# A minibinder against a Deinococcus HTH GntR-type domain-containing protein

Target sequence: MLHLRVDPHSGIPIYLQILTTIKDAIEHGVLRQGDTLPTVRQLATEHRIAPNTVMKAYSELQREGLIESRPGVGTVIIAPSTTTRDLRVNSAIEHFRDAALRLRGLGVPRTTLQEVLSETYGTEEP

Starting binder sequence: SYKSAAEAAEEIAYIYQAYKEGKIEGEEEFLLRVFEVFEDAEYPEEILEFIKENYPEIAQYFEKDEGLKELFEELANQ

Backbone model:
């Protein structure tokens, strides 16, 4: 479920707050392929936002290929399998980075980390 | 971009006809495409007046619902 909080006094245009919230939800897997968004009118009414402002955010999401309108269904998230894979890869990279930082904090030299990485990939043909 | 209200209104009329024919999938997509025409136009305020004078069926579509009326007027005042 999308948790939109809008601050009209933040100095950030409301349409950007909407756009960023939805894009972050997609990136972090809160919104997934096939999930529905509220219609422009529903979102505008629920949060007391001008419909034109919601339209600007939704139009940009559509131009970026992140949402589409489907007859009888509503506005749905388009999150191709590569996007889901990218989220999993990014999470794995962060875990790796955290592990590397812990090893650095323990005084493990860079060359040792490089050797471990080389050994990990060294069993594969180049 | 649209350099005149007439050019922009002709595009909106095309979009409206496609929507009536079922070629555009639902009111949400129709409204988003109309929004994009206004956003790309040099003189969005003039488009509203041109449509009222030259495309009364379209003007009536936006007048029959208070939400649509307000939205249409907001598009012109960007």
């Amino acid at each position: 479920m999308l948790h939109l909080r809008v601050d009209p006094h933040s100095g950030i245009p409301i349409y950007l707050q909407i756009l960023t919230t939805i894009k972050d939800a997609i990136e972090h897997g809160v919104l997934r392929q096939g999930d529905t968004l509220p219609t422009v009118r529903q979102l505008a009414t629920e949060h007391r936002i001008a419909p034109n402002t919601v339209m600007k955010a939704y139009s940009e999401l559509q131009r970026e290929g992140l949402i589409e309108s489907r007859p009888g269904v509503g506005t749905v998230i388009i999150a191709p399998s590569t996007t889901t894979r990218d989220l999993r890869v990014n999470s794995a990279i962060e875990h790796f980075r955290d592990a590397a930082l812990r090893l650095r904090g323990l005084g493990v030299p860079r060359t040792t980390l490089q050797e471990v990485l080389s050994e990990t990939y060294g069993t594969e043909e180049p | 971009s649209y350099k005149s209200a007439a050019e922009a209104a002709e595009e909106i009329a095309y979009i409206y006809q496609a929507y009536k024919e079922g070629k555009i999938e639902g009111e949400e997509e129709f409204l988003l495409r109309v929004f994009e025409v206004f956003e790309d136009a040099e003189y969005p305020e003039e488009i509203l007046e041109f449509i009222k004078e030259n495309y009364p069926e379209i003007a009536q579509y936006f007048e029959k619902d208070e939400g649509l009326k307000e939205l249409f007027e907001e598009l012109a005042n960007q």

The target is an HTH GntR-type domain-containing protein from Deinococcus, possibly a single domain of it. Its site includes the helical residues V40, R41, N52, M55, K56, S59 and Q62, with T39 and P71 in loops. The 78-residue binder meets it through helices 2 and 5 and nearby loops.

All structures and binding effects here come from computation, and none has been measured. Each mutant is made from, and compared with, the best design so far, called the template. Edits always refer to the binder.

## Helices 2 and 5 at the target's helical face

L75T changes a helix 5 leucine that only grazes target N52. The edit is predicted to render the binder less potent at binding the target. No reliable bound arrangement emerges. So faint a contact explains little, and the smaller, polar threonine may instead weaken the binder's own packing.

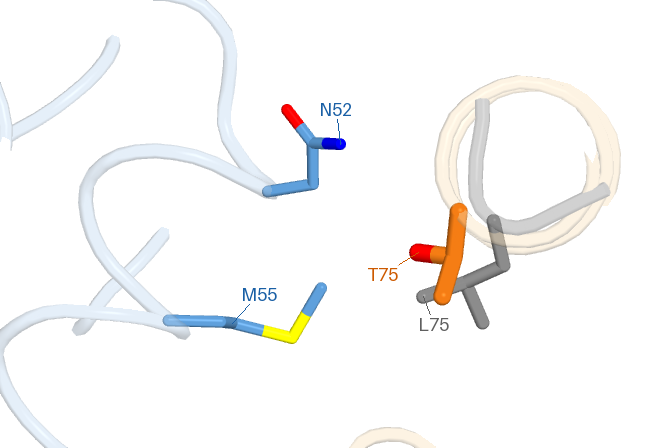
L75T near target N52 and M55, with the old side chain gray, the new one orange and target residues blue. Only one of the repeated predictions is pictured each time, with dashes for its possible hydrogen bonds; the text goes by what most predictions agree on, which may be fewer bonds.

The next mutant combines F35M, L68K and L71F. F35 lies against target M55, K56 and S59, L68 against target R41, and L71 against target M55. This variant is predicted to bind less tightly than the template, and its placement is uncertain. Losing a ring, putting a positive charge beside arginine and enlarging a leucine could each contribute.

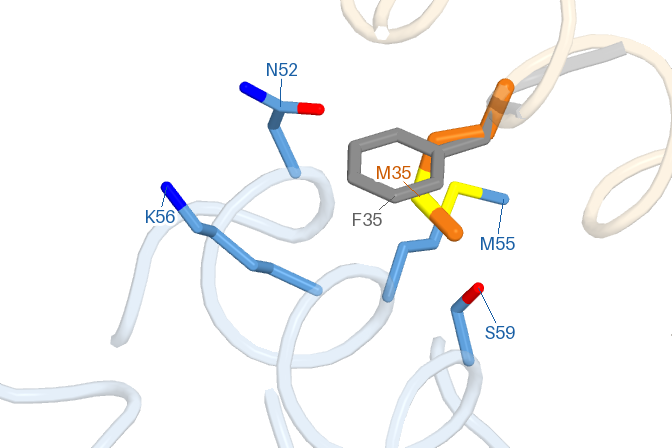
F35M, overlaid on the earlier pose, with target N52, M55, K56 and S59.

E28S replaces a helix 2 glutamate that rests on target T39 and V40 and hydrogen-bonds to the V40 backbone. In short, predicted binding is worse. The mutant finds no dependable pose. Target V40 lies at the start of a helix, where exposed backbone NH groups suit a carboxylate, and a short, neutral serine is probably a poor substitute.

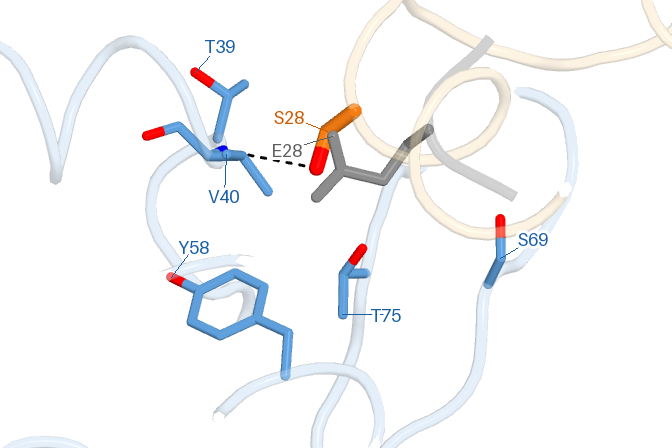
E28S with target T39, V40 and Y58.

E27Q, D40H and E74T come together. E27 forms a salt bridge with target R41, binder D40 has no lasting contact, and E74 touches target N52 and hydrogen-bonds to its backbone. The set lowers predicted affinity and leaves the complex poorly defined. Removing the charge at 27 or the reach at 74 could be responsible.

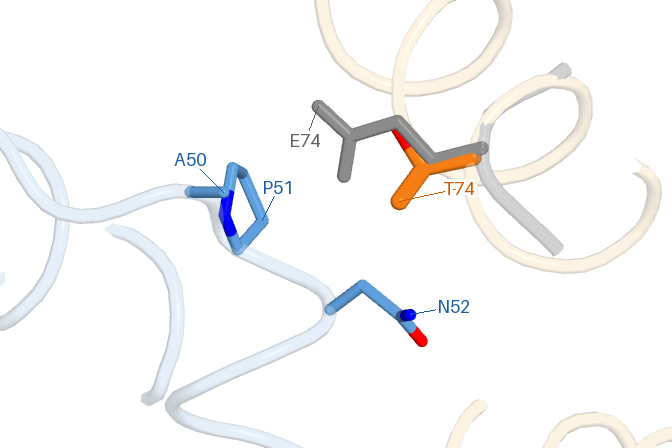
E74T, overlaid on the earlier pose, with target A50, P51 and N52.

L71D alters the helix 5 leucine that leans on target M55. The computed outcome for engagement of the target is a loss, with no trustworthy pose. Aspartate is costly to strip of water and presumably makes a poor neighbor for the nonpolar methionine.

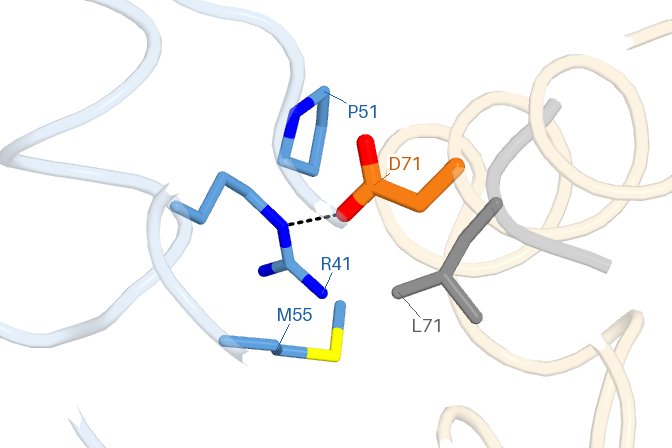
L71D with target R41, P51 and M55.

## The polar contacts of helix 2 and the flanking loops

E29D is paired with F72Y. E29 hydrogen-bonds to target Q62, while F72 makes no persistent contact with the target. This variant's engagement is expected to fade, and its docking is unresolved. Aspartate may sit less well in helix 2, or the added hydroxyl at 72 may disturb the binder's fold.

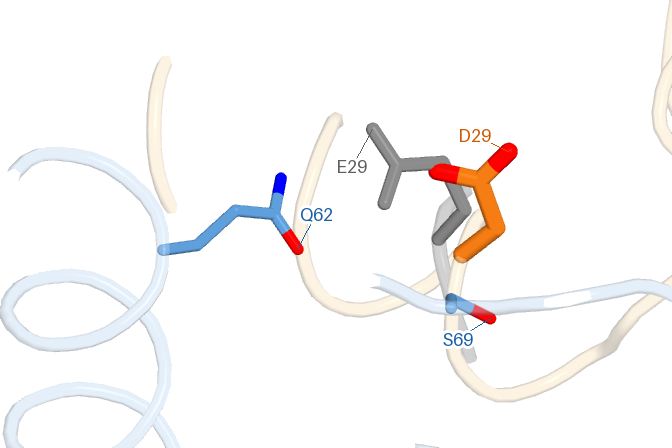
E29D with target Q62 and S69.

E27Y and E28I replace the glutamates that meet target R41 and target T39 and V40, respectively. Together they are expected to make the binder less potent, and no convincing pose results. Neither new side chain is charged, so the salt bridge and the carboxylate at the target's backbone are both probably missed.

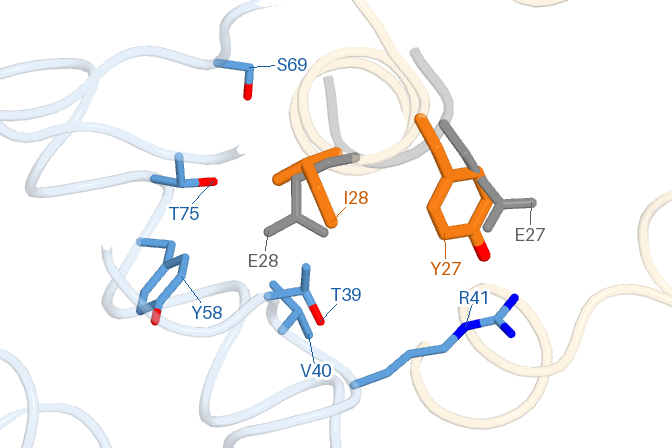
E28I and E27Y, overlaid on the earlier pose, with target T39, V40 and R41.

E36V, D65T and L75Y are spread across the interface. E36 hydrogen-bonds to target S59, the loop residue D65 pairs with target R41, and L75 brushes target N52. As modelled, this mutant may well hold the target less tightly than the template does. Its position cannot be assigned with confidence. The loss of polar partners and the extra bulk at 75 are both plausible causes.

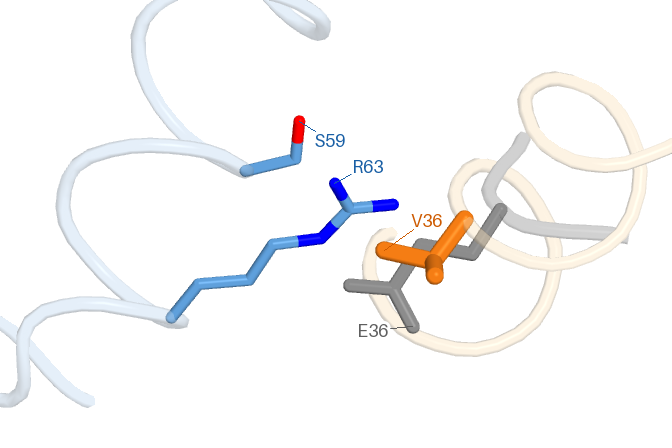
E36V with target S59 and R63.

The next edits are E25R, E39P and D40E. E25 rests on target P71, E39 forms a salt bridge with target K56, and binder D40 has no regular partner. The short version is worse predicted binding, without a settled pose. Proline is a natural suspect because it disrupts helical hydrogen bonding, though its effect is not isolated.

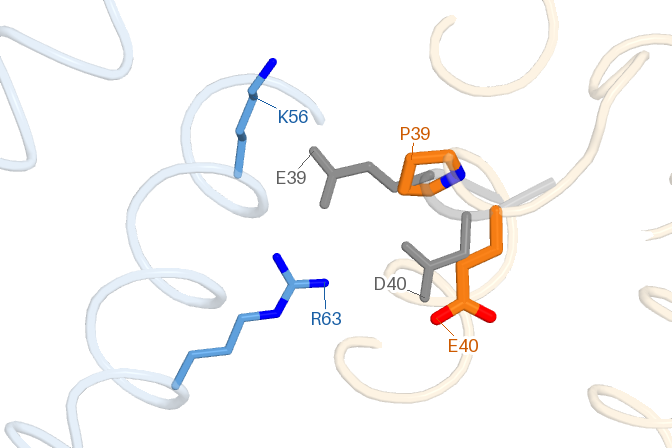
E39P and D40E, overlaid on the earlier pose, with target K56 and R63.

E29Y and D65W put aromatic rings in place of the acids that contact target Q62 and R41, respectively. The pair reduces modelled affinity, and the binder takes up no clear position. The rings may crowd the interface, and tryptophan cannot form the salt bridge.

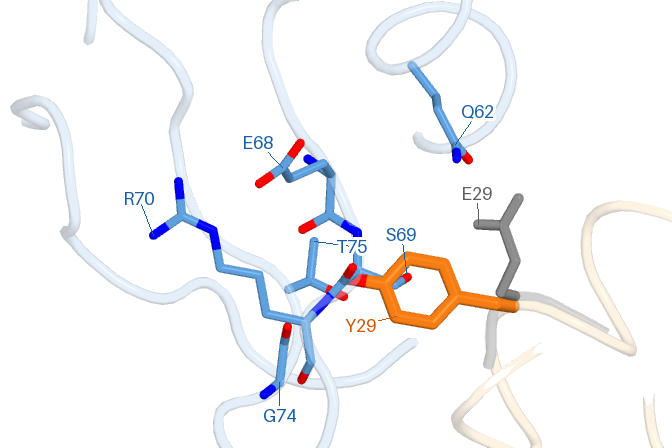
E29Y, overlaid on the earlier pose, with target Q62, E68 and S69.

## The start of helix 2 and the loop before it

L31V shortens a helix 2 leucine that lightly touches target M55. The predicted result is a loss of engagement, with no well-supported pose. The contact alone hardly accounts for this. Valine favors helices less and fills less space, so it may unsettle helix 2.

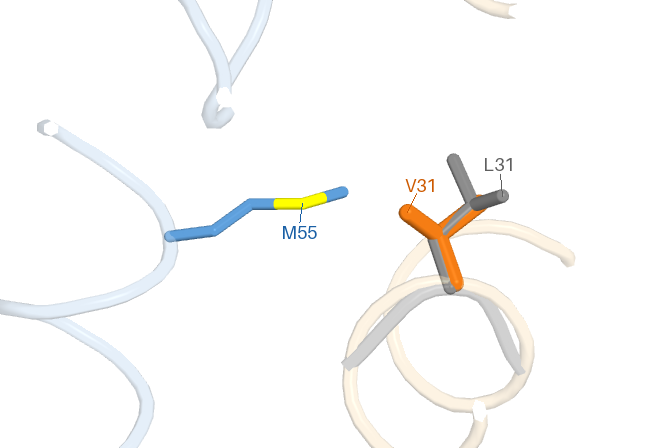
L31V, overlaid on the earlier pose, with target M55.

E25W changes the loop glutamate lying on target P71. This variant's engagement is expected to remain steady. W25 only skims the proline, suggesting that this position needs no charge and gains little from a large ring.

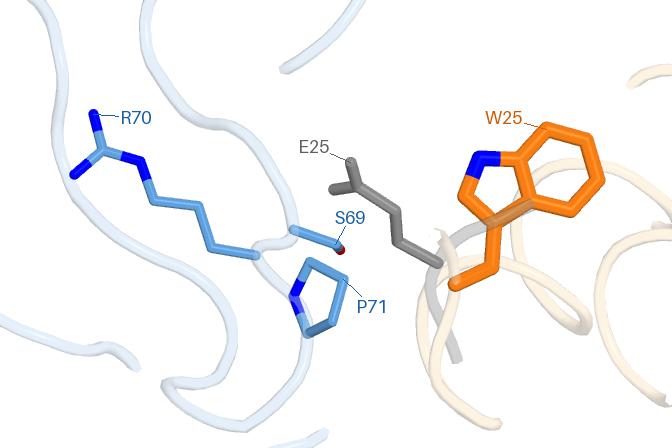
E25W with target S69, R70 and P71.

E28V and E29M replace the glutamates that hydrogen-bond to the target's V40 backbone and to its Q62. They render the binder less potent in the prediction, and the pose is unreliable. Valine offers the backbone no acceptor, consistent with the earlier edits at 28, although methionine may share the blame.

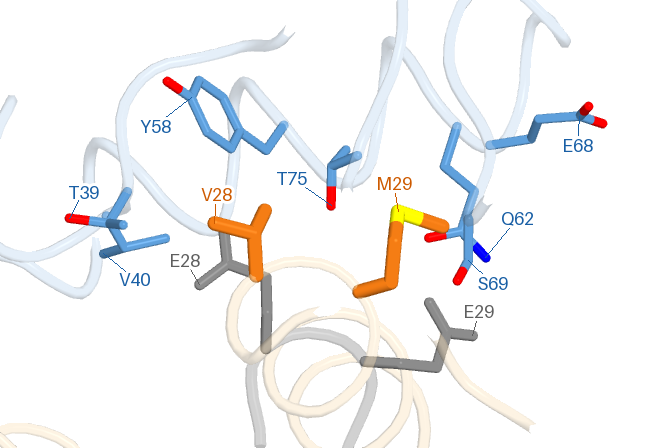
E28V and E29M with target T39, V40, Y58 and Q62.

E28D removes one methylene from the glutamate at target T39 and V40. Taken alone, this variant is predicted to bind more tightly than the template. D28 keeps both the packing and the hydrogen bond to the V40 backbone. The unchanged contacts do not explain the gain, but a shorter side chain may give up less flexibility on binding. This mutant becomes the template.

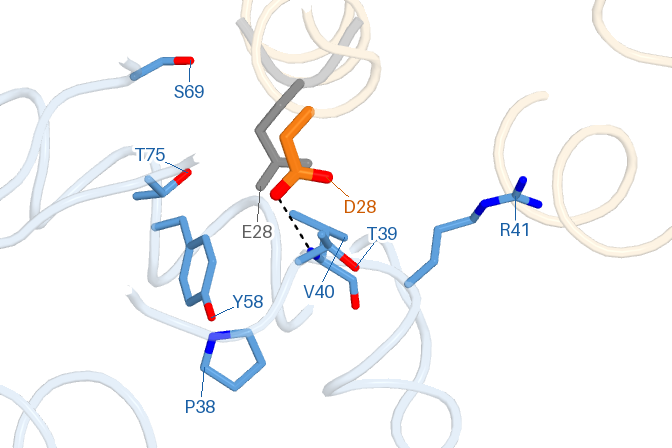
E28D with target T39, V40 and R41.

## Helix 5 and the length of helix 2

L75I alters a leucine that now grazes target N52 and M55. In brief, predicted binding is about the same. I75 makes no sustained target contact. Elsewhere, E70 gains packing on target P51 and E74 a hydrogen bond to target N52, while F35, L68 and L71 lose touch with target N52, R41 and P51, respectively. Since isoleucine is tolerated and threonine is not, nonpolar bulk seems to matter here. The template keeps L75.

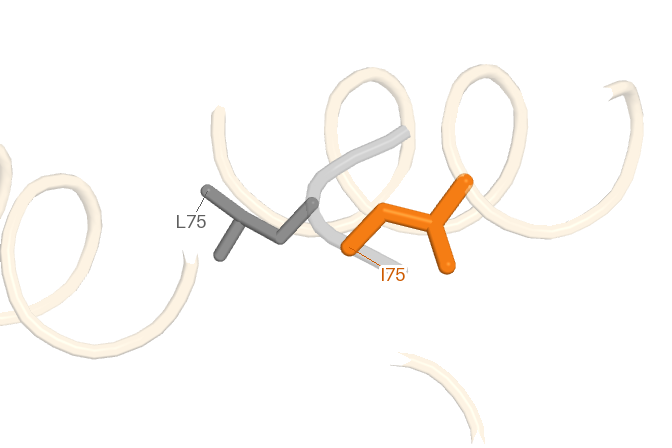
L75I, with the old binder overlaid on the new pose and no target residue near enough to draw.

G67F and E74Q both lie in helix 5. G67 scarcely reaches target R41, while E74 packs against target A50 and N52 and hydrogen-bonds with N52. The pair raises predicted affinity greatly. F67 spreads across target V40, R41, A44 and P51, and Q74 retains the packing on N52 and the bond to its backbone. L31 and E70 gain contact with target M55 and P51, respectively, while F35 leaves target N52 and L68 leaves target R41. The ring plausibly covers a largely nonpolar patch that glycine left open, but neither edit is tested alone. Both enter the template.

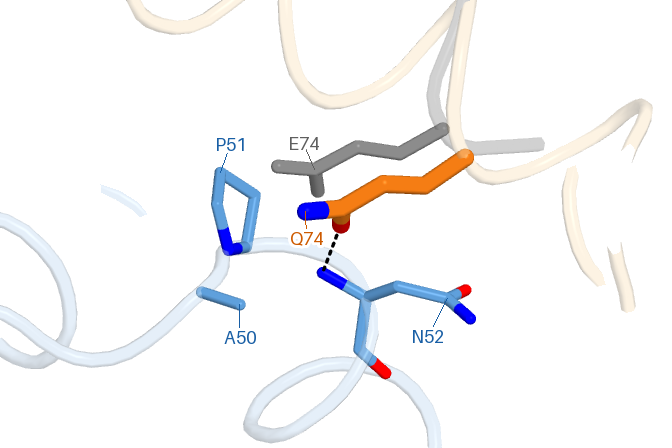
E74Q with target A50, P51 and N52.

E25Y replaces a glutamate that in this template touches target P71 and hydrogen-bonds to the backbone of target G72. The computed effect on engagement is about nil. Y25 stays against the proline without the hydrogen bond, which therefore seems dispensable. E25 is retained.

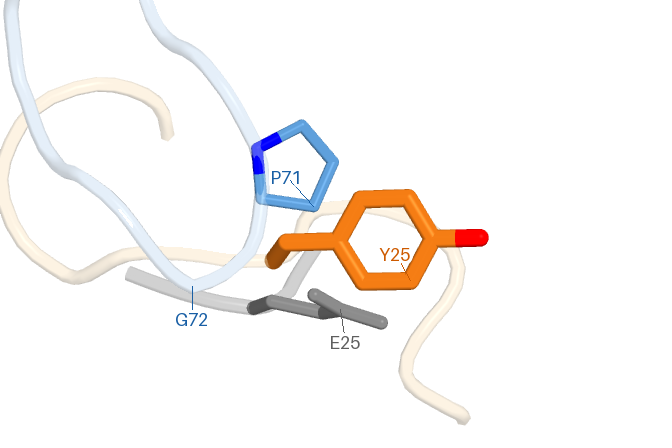
E25Y with target P71 and G72.

E25D, D28L and F67D are made together. E25 contacts target P71 and G72, D28 holds target T39 and V40, and F67 covers target V40, R41, A44 and P51. This variant's modelled engagement fades sharply, and no credible pose remains. Leucine removes the backbone acceptor and aspartate puts charge on the nonpolar patch, either of which could be costly.

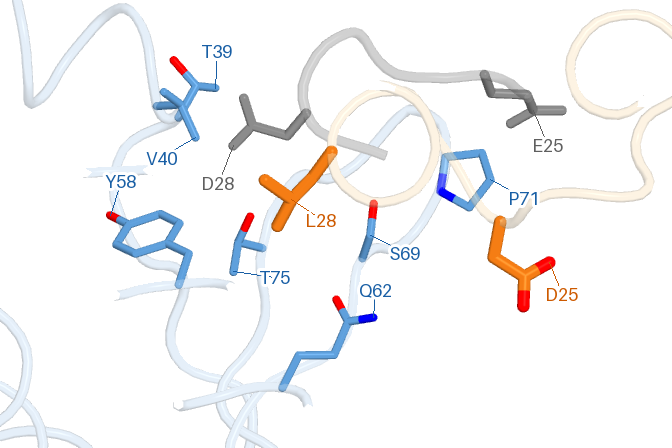
D28L and E25D with target T39, V40 and P71.

E29A, F35Y and E39D all fall in helix 2. Here E29 rests against target S69, F35 against target M55, K56 and S59, and E39 forms a salt bridge with target R63. These edits are predicted to render the binder more potent. Y35 keeps the same partners, while A29 and D39 only brush theirs. The contacts do not explain the gain, though alanine may stabilize the helix and the tyrosine hydroxyl may suit its partly polar surroundings. All three are carried forward.

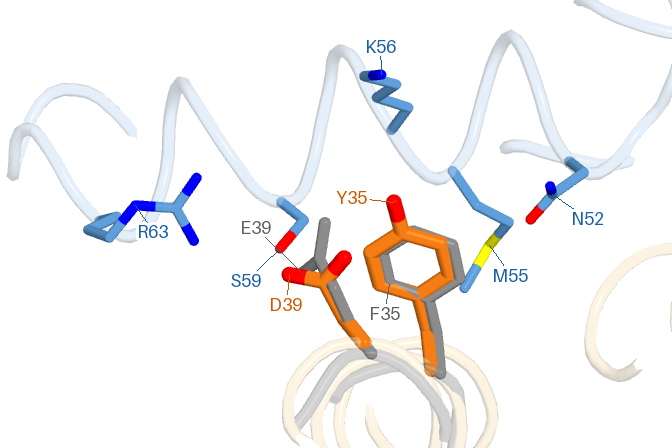
F35Y and E39D with target M55, K56, S59 and R63.

## The whole interface

The best design carries E28D, E29A, F35Y, E39D, G67F and E74Q. It is predicted to bind far better than the starting binder, with a confidently modelled interface.

Final binder sequence: SYKSAAEAAEEIAYIYQAYKEGKIEGEDAFLLRVYEVFDDAEYPEEILEFIKENYPEIAQYFEKDEFLKELFEQLANQ

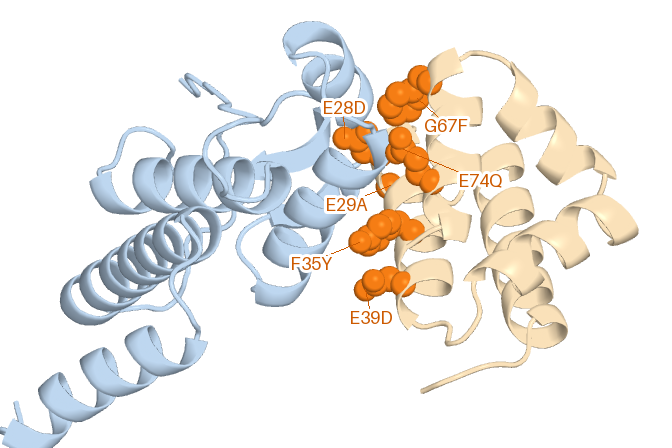
The final complex, with the target pale blue, the binder pale orange and side chains that differ from the start as orange spheres.

The predictions favor a carboxylate at binder position 28, preferably aspartate, against the backbone of target V40. They also favor phenylalanine at 67 over target V40, R41, A44 and P51, together with glutamine at 74 beside target N52. Target M55 is covered by L31, L32 and an aromatic ring at 35, while L71 settles on target P51 and N52. Binder E27 and D65 flank target R41, and E36 hydrogen-bonds to target Q62, although none of these acids is tested alone.

Position 25 tolerates large rings, 75 accepts leucine or isoleucine, and the best design does without long acids at 29 and 39. The predictions argue against an uncharged residue at 28, aspartate at 71, valine at 31 and threonine at 75. On evidence from combined edits only, they also discourage proline at 39, aspartate at 67 and removing the acids around target R41.